# Residue Swaps at a Nanobody Interface with an NTF2-Family Protein

The target is a nuclear transport factor 2 family protein from Betaproteobacteria, and the sequence shown may be one domain of it. The binder is a nanobody.

Target sequence: MHQHDEVLAAIDAYCRGVYHGDIGLLRSVFDPRAQLFAEVRGQAYFRPLDDYLAVVAGRASPASLGQAFAMKPLHIEITGEIAFAKVHCPMFDFHYIDYLSFVRQEGQWKIVNKTFTDVPVAQDRPAPLT

Starting nanobody sequence: QVQLVESGGGSVQAGGSLRLSCVASGDTFSIAVMGWFRQAPGKEREGVAALIRSVSATYYADSVKGRFTVSLDNAKNTVYLQMNSLKPEDTALYYCAAVRIVEVLVLDAKEYNYWGQGTQVTVSA

Predicted complex (target, then binder):
Amino acid sequence: MHQHDEVLAAIDAYCRGVYHGDIGLLRSVFDPRAQLFAEVRGQAYFRPLDDYLAVVAGRASPASLGQAFAMKPLHIEITGEIAFAKVHCPMFDFHYIDYLSFVRQEGQWKIVNKTFTDVPVAQDRPAPLT
Amino acid sequence: QVQLVESGGGSVQAGGSLRLSCVASGDTFSIAVMGWFRQAPGKEREGVAALIRSVSATYYADSVKGRFTVSLDNAKNTVYLQMNSLKPEDTALYYCAAVRIVEVLVLDAKEYNYWGQGTQVTVSA
Repeated sequence: MHQHDEVLAAIDAYCRGVYHGDIGLLRSVFDPRAQLFAEVRGQAYFRPLDDYLAVVAGRASPASLGQAFAMKPLHIEITGEIAFAKVHCPMFDFHYIDYLSFVRQEGQWKIVNKTFTDVPVAQDRPAPLT
Repeated sequence: QVQLVESGGGSVQAGGSLRLSCVASGDTFSIAVMGWFRQAPGKEREGVAALIRSVSATYYADSVKGRFTVSLDNAKNTVYLQMNSLKPEDTALYYCAAVRIVEVLVLDAKEYNYWGQGTQVTVSA
């Protein structure tokens, strides 16, 4: 399906942007108004996009530390011009689960929200999730 | 909870060395980042050095690069700050800090949730 391939390409750009710490790539797939919310092991987290990009820019990327690229979508739903993706994002020995919300804008899928947490290593995240 | 206890502070002449230790206890396996901060009288608390535990990635403020080294001994749940070539400007109360989220600015004190009581370092001319 053409839309499914477009959303997959946007998810891949997001994953590679995080993996390489590529700020330009991340900006290209995020709506500038995007917000990031999380609850990680009892700690609340909120950043507007520009603050999140400053975090990414201020650290060594997973690629620069020699970590394998293992980020992948687990679930995708598309309804008209909106989409949702659940992504397994292993990074720095943490197993992040990212919920990404998308809106299609001028032929491009843009992330408008990232909500995330990490999960223990013992939790199974196979290709059919849950 | 996580408790952090610093030690190793003291007085030293300029050019000298000190090694600070920070022993972590409690729920230490959940800690993602550990950092060293310092505060001189009348100044804001500033980041000195930090380490991402899982990958041993280290970060340093420009003012201490090449002189300070942060390291971790996982067996002792202890992070160290080796401070060489000390200057009077390094005089401060030094704090150990920890946070459970890796998606943070590692030299920014606002990111950290667990703090030690601090250990004084005084460097005389």

The structures described here are modelled, and the binding effects are predicted from structure; none of it has been measured. Numbering runs sequentially along each chain, so the nanobody's numbers do not follow an antibody scheme.

The site on the target mixes three kinds of surface. Target residues Val40, Tyr45, Phe92, Phe94 and Tyr96 offer greasy or aromatic contacts, with Val55 and Leu65 adding more from nearby helices. Arg41, Arg47 and Arg59 bring positive charge, while Gln43 is polar and Asp93 is negative.

The nanobody meets this surface mostly with its third loop, CDR3. There, Ile101 and Val102 lie against greasy residues, Glu103 forms a salt bridge with the target's Arg59, and Glu111 forms one with Arg47. CDR2 residues Ser54, Val55, Ala57 and Tyr59 cover the area around Arg59, Leu65, Phe92 and Asp93, and CDR1 adds Ser30 and Ala32. Each step below swaps one or two nanobody residues in the parent sequence, meaning the best design so far.

## Step 1: Tyrosine in place of Arg100

This swap puts tyrosine in place of Arg100, in CDR3. The predicted effect is positive, and the new sequence becomes the parent. Arg100 packs on the target's Arg41 and Gln43, and its side chain hydrogen-bonds to the backbone of Arg41. Tyr100 gives up that bond but keeps the packing, as well as its own backbone's hydrogen bond to Gln43. Nearby, Ile101 no longer packs on Gln43. A likely reason for the gain is that an uncharged ring sits more comfortably beside Arg41 than a second positive charge does.

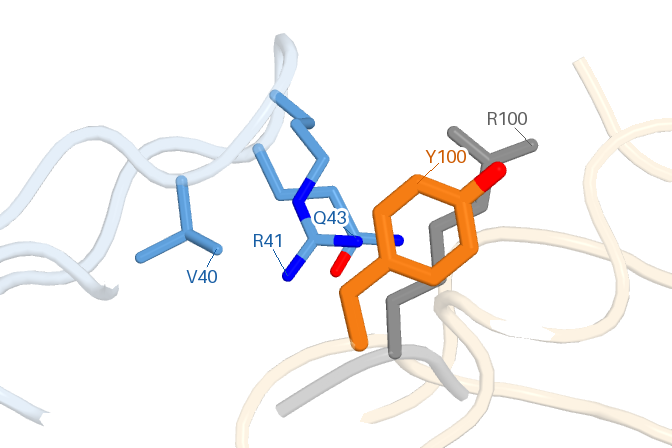
Tyrosine in place of Arg100, with the old side chain in gray, the new one in orange, and target residues Val40, Arg41 and Gln43 in blue. Throughout, dashed lines are the polar contacts of just the one model drawn; the description keeps to bonds found in a majority of the models.

## Step 2: Phenylalanine in place of Tyr100, asparagine in place of Leu105

Two CDR3 swaps come together: phenylalanine in place of Tyr100 and asparagine in place of Leu105. By the model, the pair is about as likely to bind as before, and the parent sequence stays. Phe100 keeps every contact Tyr100 makes with Arg41 and Gln43. Leu105 packs on the target's Val55, whereas Asn105 only grazes Val55 and Arg47. The contacts do not explain why this loss carries no visible cost.

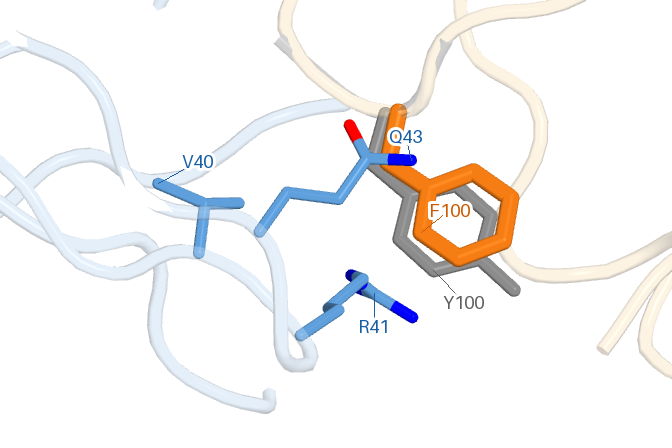
Phenylalanine in place of Tyr100, shown with target residues Val40, Arg41 and Gln43.

## Step 3: Asparagine in place of Phe29, lysine in place of Ile101

Here asparagine goes in place of Phe29, in CDR1, and lysine in place of Ile101, in CDR3. The pair is far less likely to bind, by the model, and is not kept. Phe29 has only a marginal contact with the target's Phe94, but Ile101 packs on Val40, Tyr45 and Phe116. With both swaps in place, the model finds no placement it can trust, so the new contacts cannot be read. Lysine's charge probably suits that greasy patch poorly, though the two swaps are not separated.

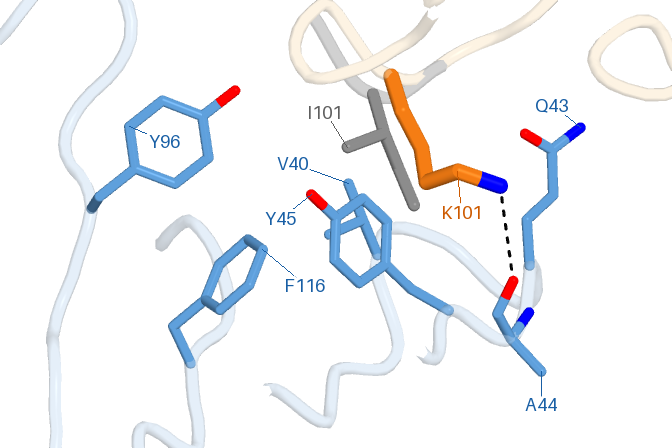
Lysine in place of Ile101, shown with target residues Val40, Gln43, Ala44, Tyr45, Tyr96 and Phe116.

## Step 4: Tyrosine in place of Glu111, arginine in place of Tyr114

Tyrosine in place of Glu111 is tried with arginine in place of Tyr114, both in CDR3. The predicted effect is strongly negative, and the parent sequence is unchanged. Glu111 holds a salt bridge with the target's Arg47, while Tyr114 has little more than a brush with Gln43. The altered design has no reliable modelled position on the target. Tyrosine is uncharged and cannot replace the salt bridge, which may be part of the problem, but the share due to Arg114 is unknown.

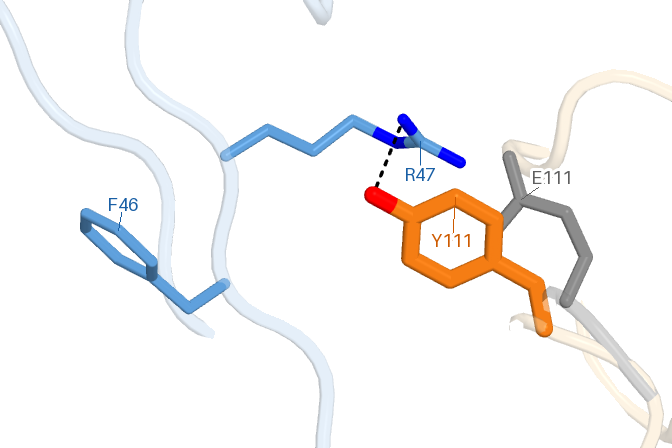
Tyrosine in place of Glu111, shown with target residues Phe46 and Arg47.

## Step 5: Lysine in place of Glu103, methionine in place of Tyr114

This step pairs lysine in place of Glu103 with methionine in place of Tyr114. By the model it is far less likely to bind, and it is set aside. In the parent, Glu103 forms salt bridges with the target's Arg59 and Lys114, packs on Tyr45 and Met91, and makes a backbone hydrogen bond to Tyr45. The pair leaves the model without a dependable pose. Lysine would set a positive charge near two others, a plausible cause of trouble, although Met114 changes at the same time.

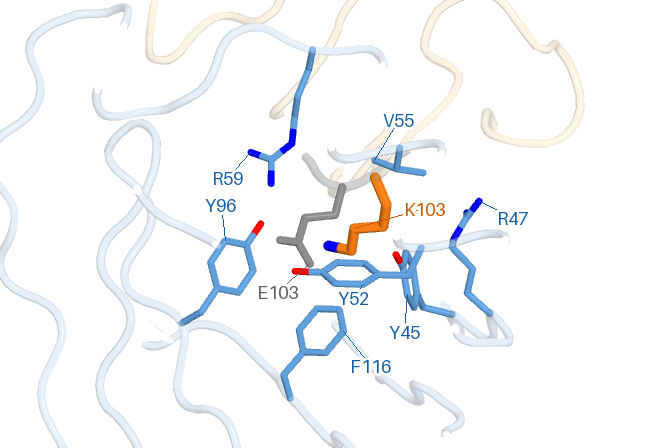
Lysine in place of Glu103, laid onto the earlier design's pose, with target residues Tyr45, Arg47, Tyr52, Val55, Arg59, Tyr96 and Phe116.

## Step 6: Proline in place of Val102, aspartate in place of Glu111

Proline goes in place of Val102 and aspartate in place of Glu111. The predicted effect is positive, and both swaps pass into the parent sequence. Val102 packs on the target's Phe92 and Tyr96 and makes a backbone hydrogen bond to Tyr96; Pro102 loses that bond and packs on Phe92 and Phe94. Asp111 keeps the salt bridge with Arg47. Glu103, itself unchanged, gains a hydrogen bond to Tyr96 and packing on Tyr96 and Phe116, while Ser30 loses its hydrogen bond to Arg41. The richer contacts of Glu103 may account for the gain, but this step cannot say which swap brings them.

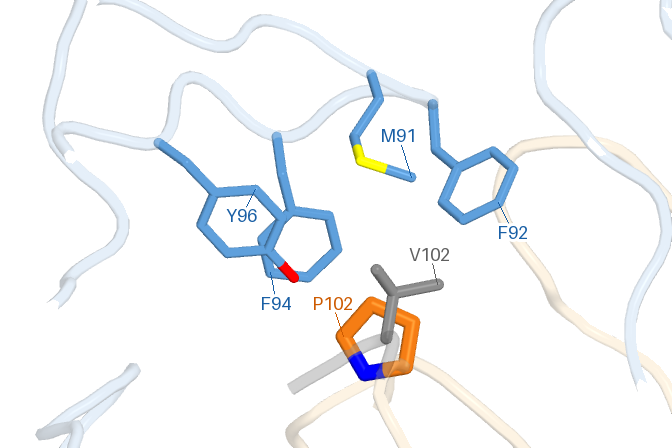
Proline in place of Val102, shown with target residues Met91, Phe92, Phe94 and Tyr96.

## Step 7: Methionine in place of Ile52

Methionine takes the place of Ile52, in CDR2. The design is more likely to bind, by the model, and becomes the parent sequence. Ile52 has no lasting contact with the target, whereas Met52 packs on Phe92. The likely reason is simple: methionine is longer and still greasy, so it can meet an aromatic neighbor that isoleucine misses.

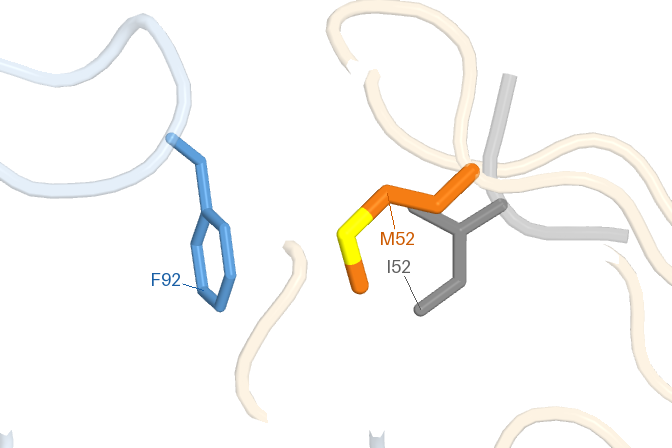
Methionine in place of Ile52, shown with target residue Phe92.

## Step 8: Isoleucine in place of Val104

The swap is isoleucine in place of Val104, in CDR3. The predicted effect is neutral, and the parent sequence stays. Both side chains make only faint contact with the target's Arg47 and Val55. Isoleucine is just slightly larger than valine and equally greasy, so a similar result is reasonable.

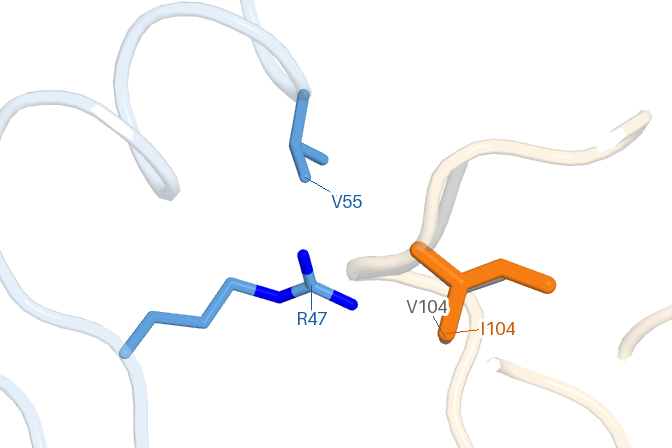
Isoleucine in place of Val104, shown with target residues Arg47 and Val55.

## Step 9: Glutamine in place of Glu103

Glutamine in place of Glu103 tests this CDR3 position alone. The predicted effect is strongly negative, so the swap is dropped. Gln103 retains the backbone hydrogen bond to the target's Tyr45, the hydrogen bond to Tyr96, and packing on both. It loses the salt bridge with Arg59 and the packing on Phe116. Glutamine is close to glutamate in size but neutral, which suggests that the negative charge matters here.

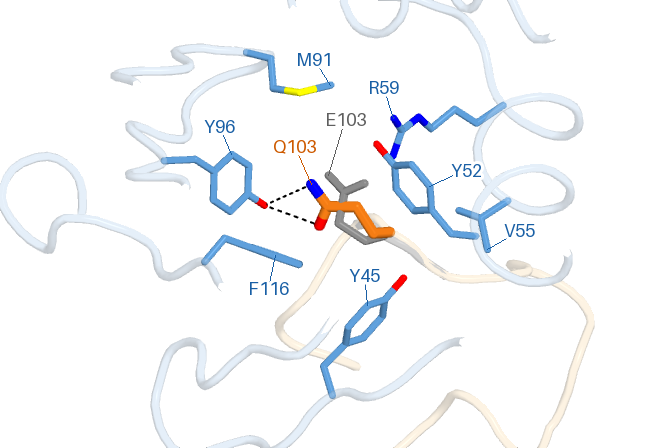
Glutamine in place of Glu103, shown with target residues Tyr45, Tyr52, Val55, Arg59, Met91, Tyr96 and Phe116.

## Step 10: Valine in place of Tyr100

Valine now goes in place of Tyr100. The result is less likely to bind, by the model, and the parent sequence is kept. Val100 still packs on the target's Arg41 and Gln43, but the backbone hydrogen bond to Gln43 disappears. Valine is also smaller and has no aromatic ring, and that may weaken its hold on this polar, charged patch.

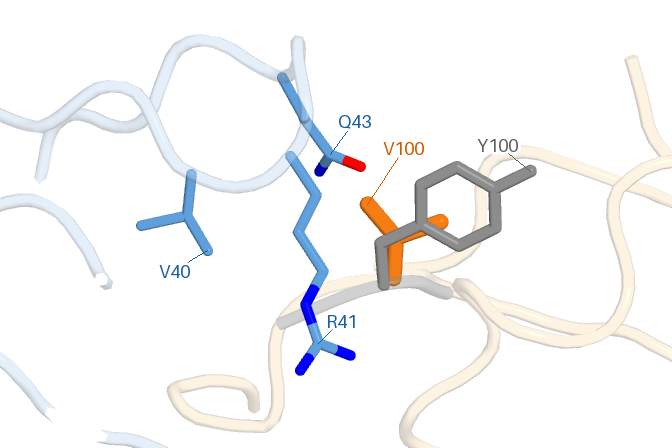
Valine in place of Tyr100, shown with target residues Val40, Arg41 and Gln43.

## Step 11: Phenylalanine in place of Tyr100

Phenylalanine in place of Tyr100 returns, this time as a lone swap. The predicted effect is nil, within what the model can tell, and the parent sequence remains. Phe100 keeps the packing on the target's Arg41 and Gln43 and the backbone hydrogen bond to Gln43, while Ser30 gains packing on Arg41. The two residues differ only by a hydroxyl group, so the aromatic ring appears to be what counts.

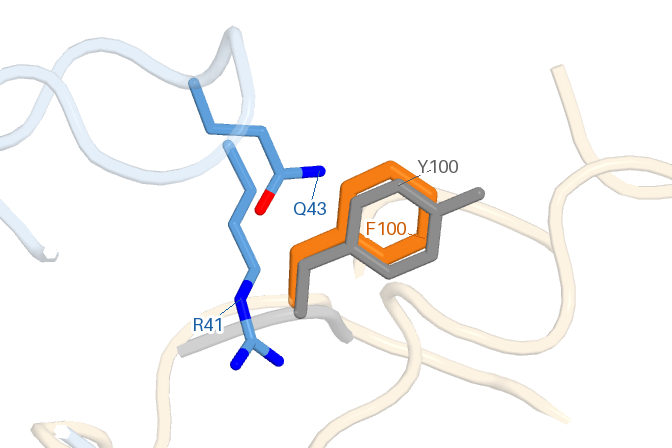
Phenylalanine in place of Tyr100, shown with target residues Arg41 and Gln43.

## Step 12: Aspartate in place of Glu103

Aspartate in place of Glu103 keeps the charge and shortens the side chain. By the model it is less likely to bind, and it is not carried forward. Asp103 preserves the salt bridge with the target's Arg59, the hydrogen bond to Tyr96, and both the packing and the backbone hydrogen bond to Tyr45. What goes is the packing on Tyr96 and Phe116. The shorter side chain probably covers less of the aromatic surface.

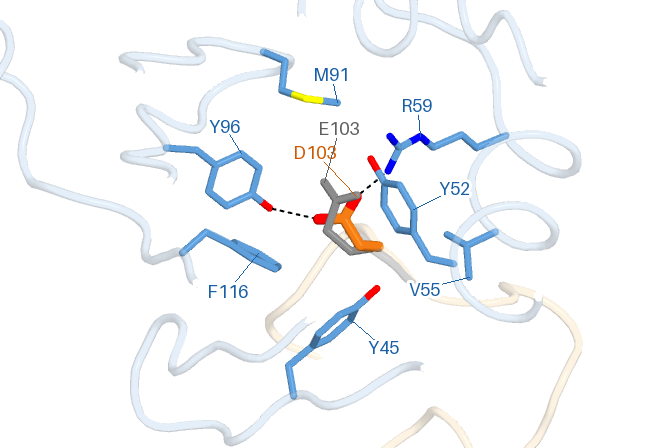
Aspartate in place of Glu103, shown with target residues Tyr45, Tyr52, Val55, Arg59, Met91, Tyr96 and Phe116.

## Step 13: Isoleucine in place of Ser54

In CDR2, isoleucine goes in place of Ser54. The predicted effect is negative, and the parent sequence stands. Both residues pack on the target's Asp93, so the listed contacts show no difference. A greasy side chain beside a charged aspartate is a poor match in polarity, which may be the reason.

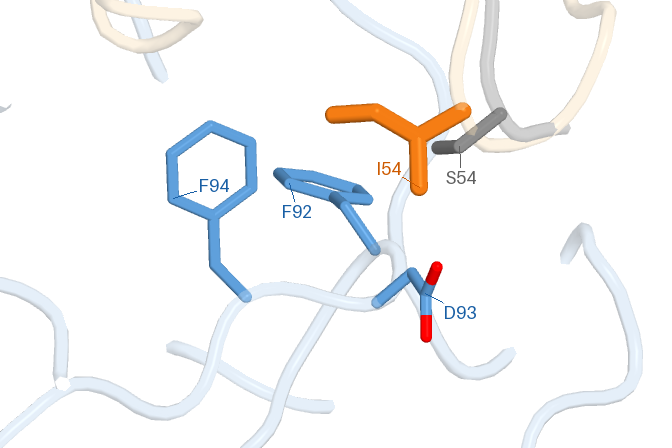
Isoleucine in place of Ser54, shown with target residues Phe92, Asp93 and Phe94.

## Step 14: Glutamate in place of Asp111

This swap restores glutamate in place of Asp111, leaving Pro102 and Met52 as they are. It is far less likely to bind, by the model, and is rejected. The salt bridge with the target's Arg47 survives, while Ile101 trades its packing on Phe116 for packing on Gln43. Glutamate is longer by one carbon, which may disturb how the loop fits, but the contacts do not account for so large a drop.

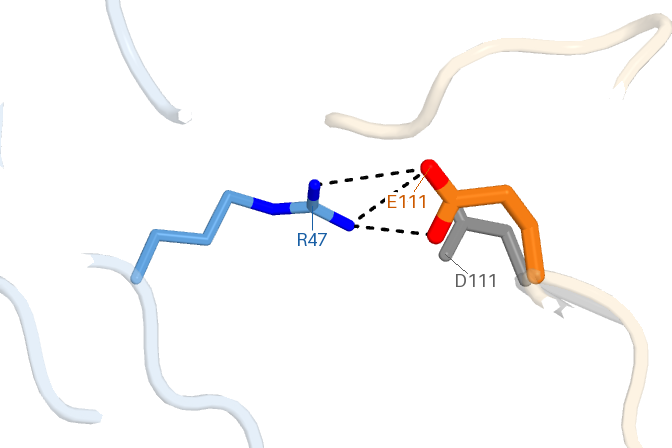
Glutamate in place of Asp111, shown with target residue Arg47.

## Step 15: Alanine in place of Val99

Alanine takes the place of Val99, near the start of CDR3. The predicted effect is strongly negative, and the parent sequence is retained. Val99 has only a slight contact with the target's Gln43, which Ala99 loses, and Glu103 gains a backbone hydrogen bond to Arg47. These changes do not explain the result. Alanine is smaller, so the missing bulk may matter within the nanobody itself.

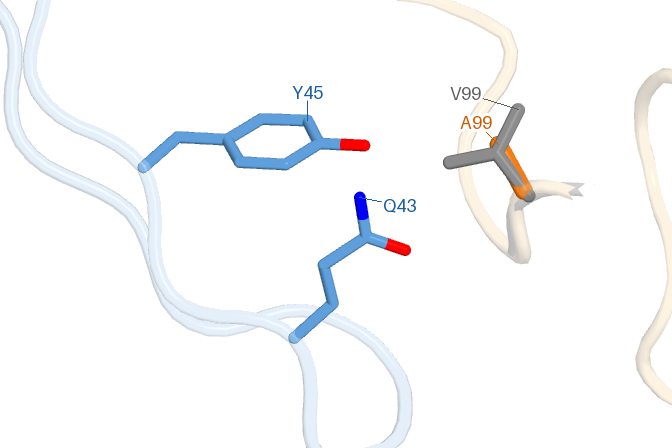
Alanine in place of Val99, shown with target residues Gln43 and Tyr45.

## Step 16: Asparagine in place of Ser54, isoleucine in place of Glu103

Asparagine in place of Ser54 is combined with isoleucine in place of Glu103. The pair is far less likely to bind, by the model, and goes no further. Asn54 still packs on the target's Asp93. Ile103 keeps the backbone hydrogen bond to Tyr45 and the packing on Tyr45, Tyr96 and Phe116, and adds packing on Tyr52, but it loses the salt bridge with Arg59 and the hydrogen bond to Tyr96. Pro102 also gains packing on Tyr96. Greasy contact probably cannot make up for the lost charge, though the part played by Asn54 is unresolved.

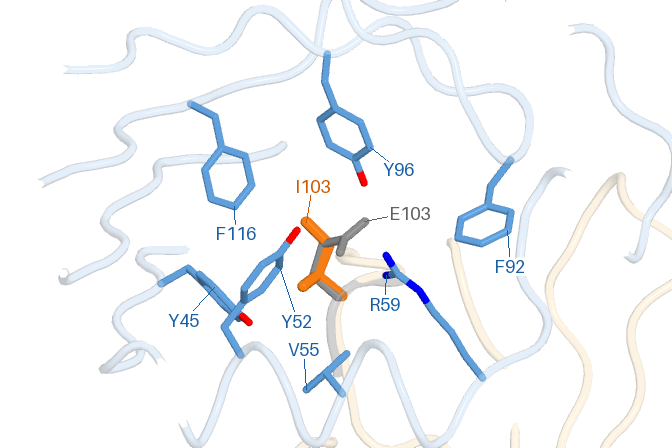
Isoleucine in place of Glu103, shown with target residues Tyr45, Tyr52, Val55, Arg59, Phe92, Tyr96 and Phe116.

## Step 17: Arginine in place of Leu105

Arginine goes in place of Leu105, in CDR3. The predicted effect is negative, and the parent sequence is unchanged. Arg105 still packs on the target's Ala54 and Val55, and Glu103 gains a backbone hydrogen bond to Arg47. However, the new positive charge lies close to that same Arg47, and repulsion between them is the likely cost.

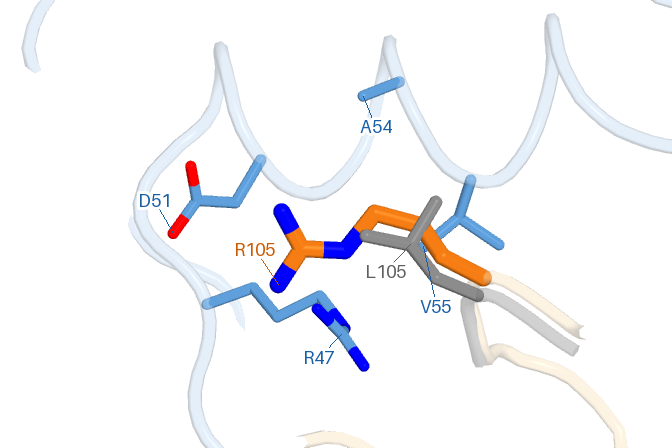
Arginine in place of Leu105, shown with target residues Arg47, Asp51, Ala54 and Val55.

## The best design

The best design is the parent sequence that comes out of Step 7. It carries Met52, Tyr100, Pro102 and Asp111, and it is predicted to bind far better than the starting nanobody, with a confidently modelled interface.

Final nanobody sequence: QVQLVESGGGSVQAGGSLRLSCVASGDTFSIAVMGWFRQAPGKEREGVAALMRSVSATYYADSVKGRFTVSLDNAKNTVYLQMNSLKPEDTALYYCAAVYIPEVLVLDAKDYNYWGQGTQVTVSA

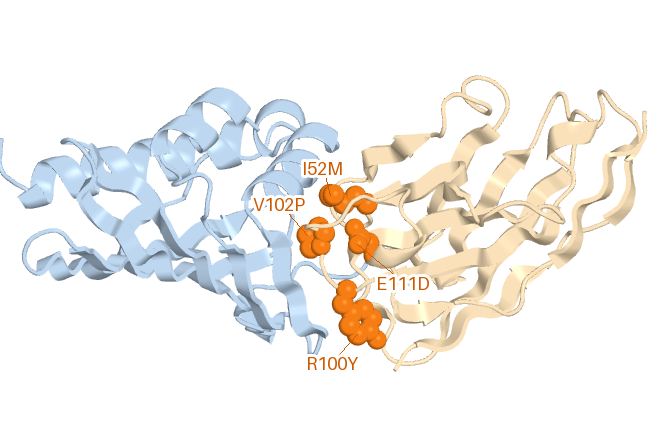
The whole final complex, with the target in pale blue, the nanobody in pale orange, and the side chains that differ from the start as orange spheres.

## What this target wants from a binder

The predictions favor a CDR3 that combines negative charge with greasy and aromatic contact. Position 103 is the clearest case. Glutamate does best there, since it both pairs with the target's Arg59 and lies against Tyr45, Tyr96 and Phe116. Glutamine lacks the charge and aspartate the length, and both are predicted to be worse. Lysine and isoleucine also fare badly, though each is tried alongside another swap.

Position 111 favors a short acid facing Arg47. With Pro102 and Met52 present, aspartate is strongly preferred over glutamate, even though both form the salt bridge. Tyrosine fails there only as part of a pair. Pro102 arrives together with Asp111, so its own value remains open.

Position 100, beside Arg41 and Gln43, favors an aromatic ring: tyrosine and phenylalanine are equivalent, while arginine and valine are worse. At position 101, greasy isoleucine suits Val40, Tyr45 and Phe116, and the evidence against lysine comes from a paired swap.

In CDR2, a long, greasy methionine at position 52 is favored for reaching Phe92, and a small, polar serine at position 54 is preferred to isoleucine beside Asp93. Position 99 calls for valine over alanine, for reasons the contacts leave unclear. Position 104 accepts either valine or isoleucine. Position 105 seems tolerant of asparagine, tested only in a pair, but not of arginine.

The main thing to avoid is added positive charge near the target's arginines. The next is giving up the acid at position 103, even for a side chain that keeps most of the surrounding contacts.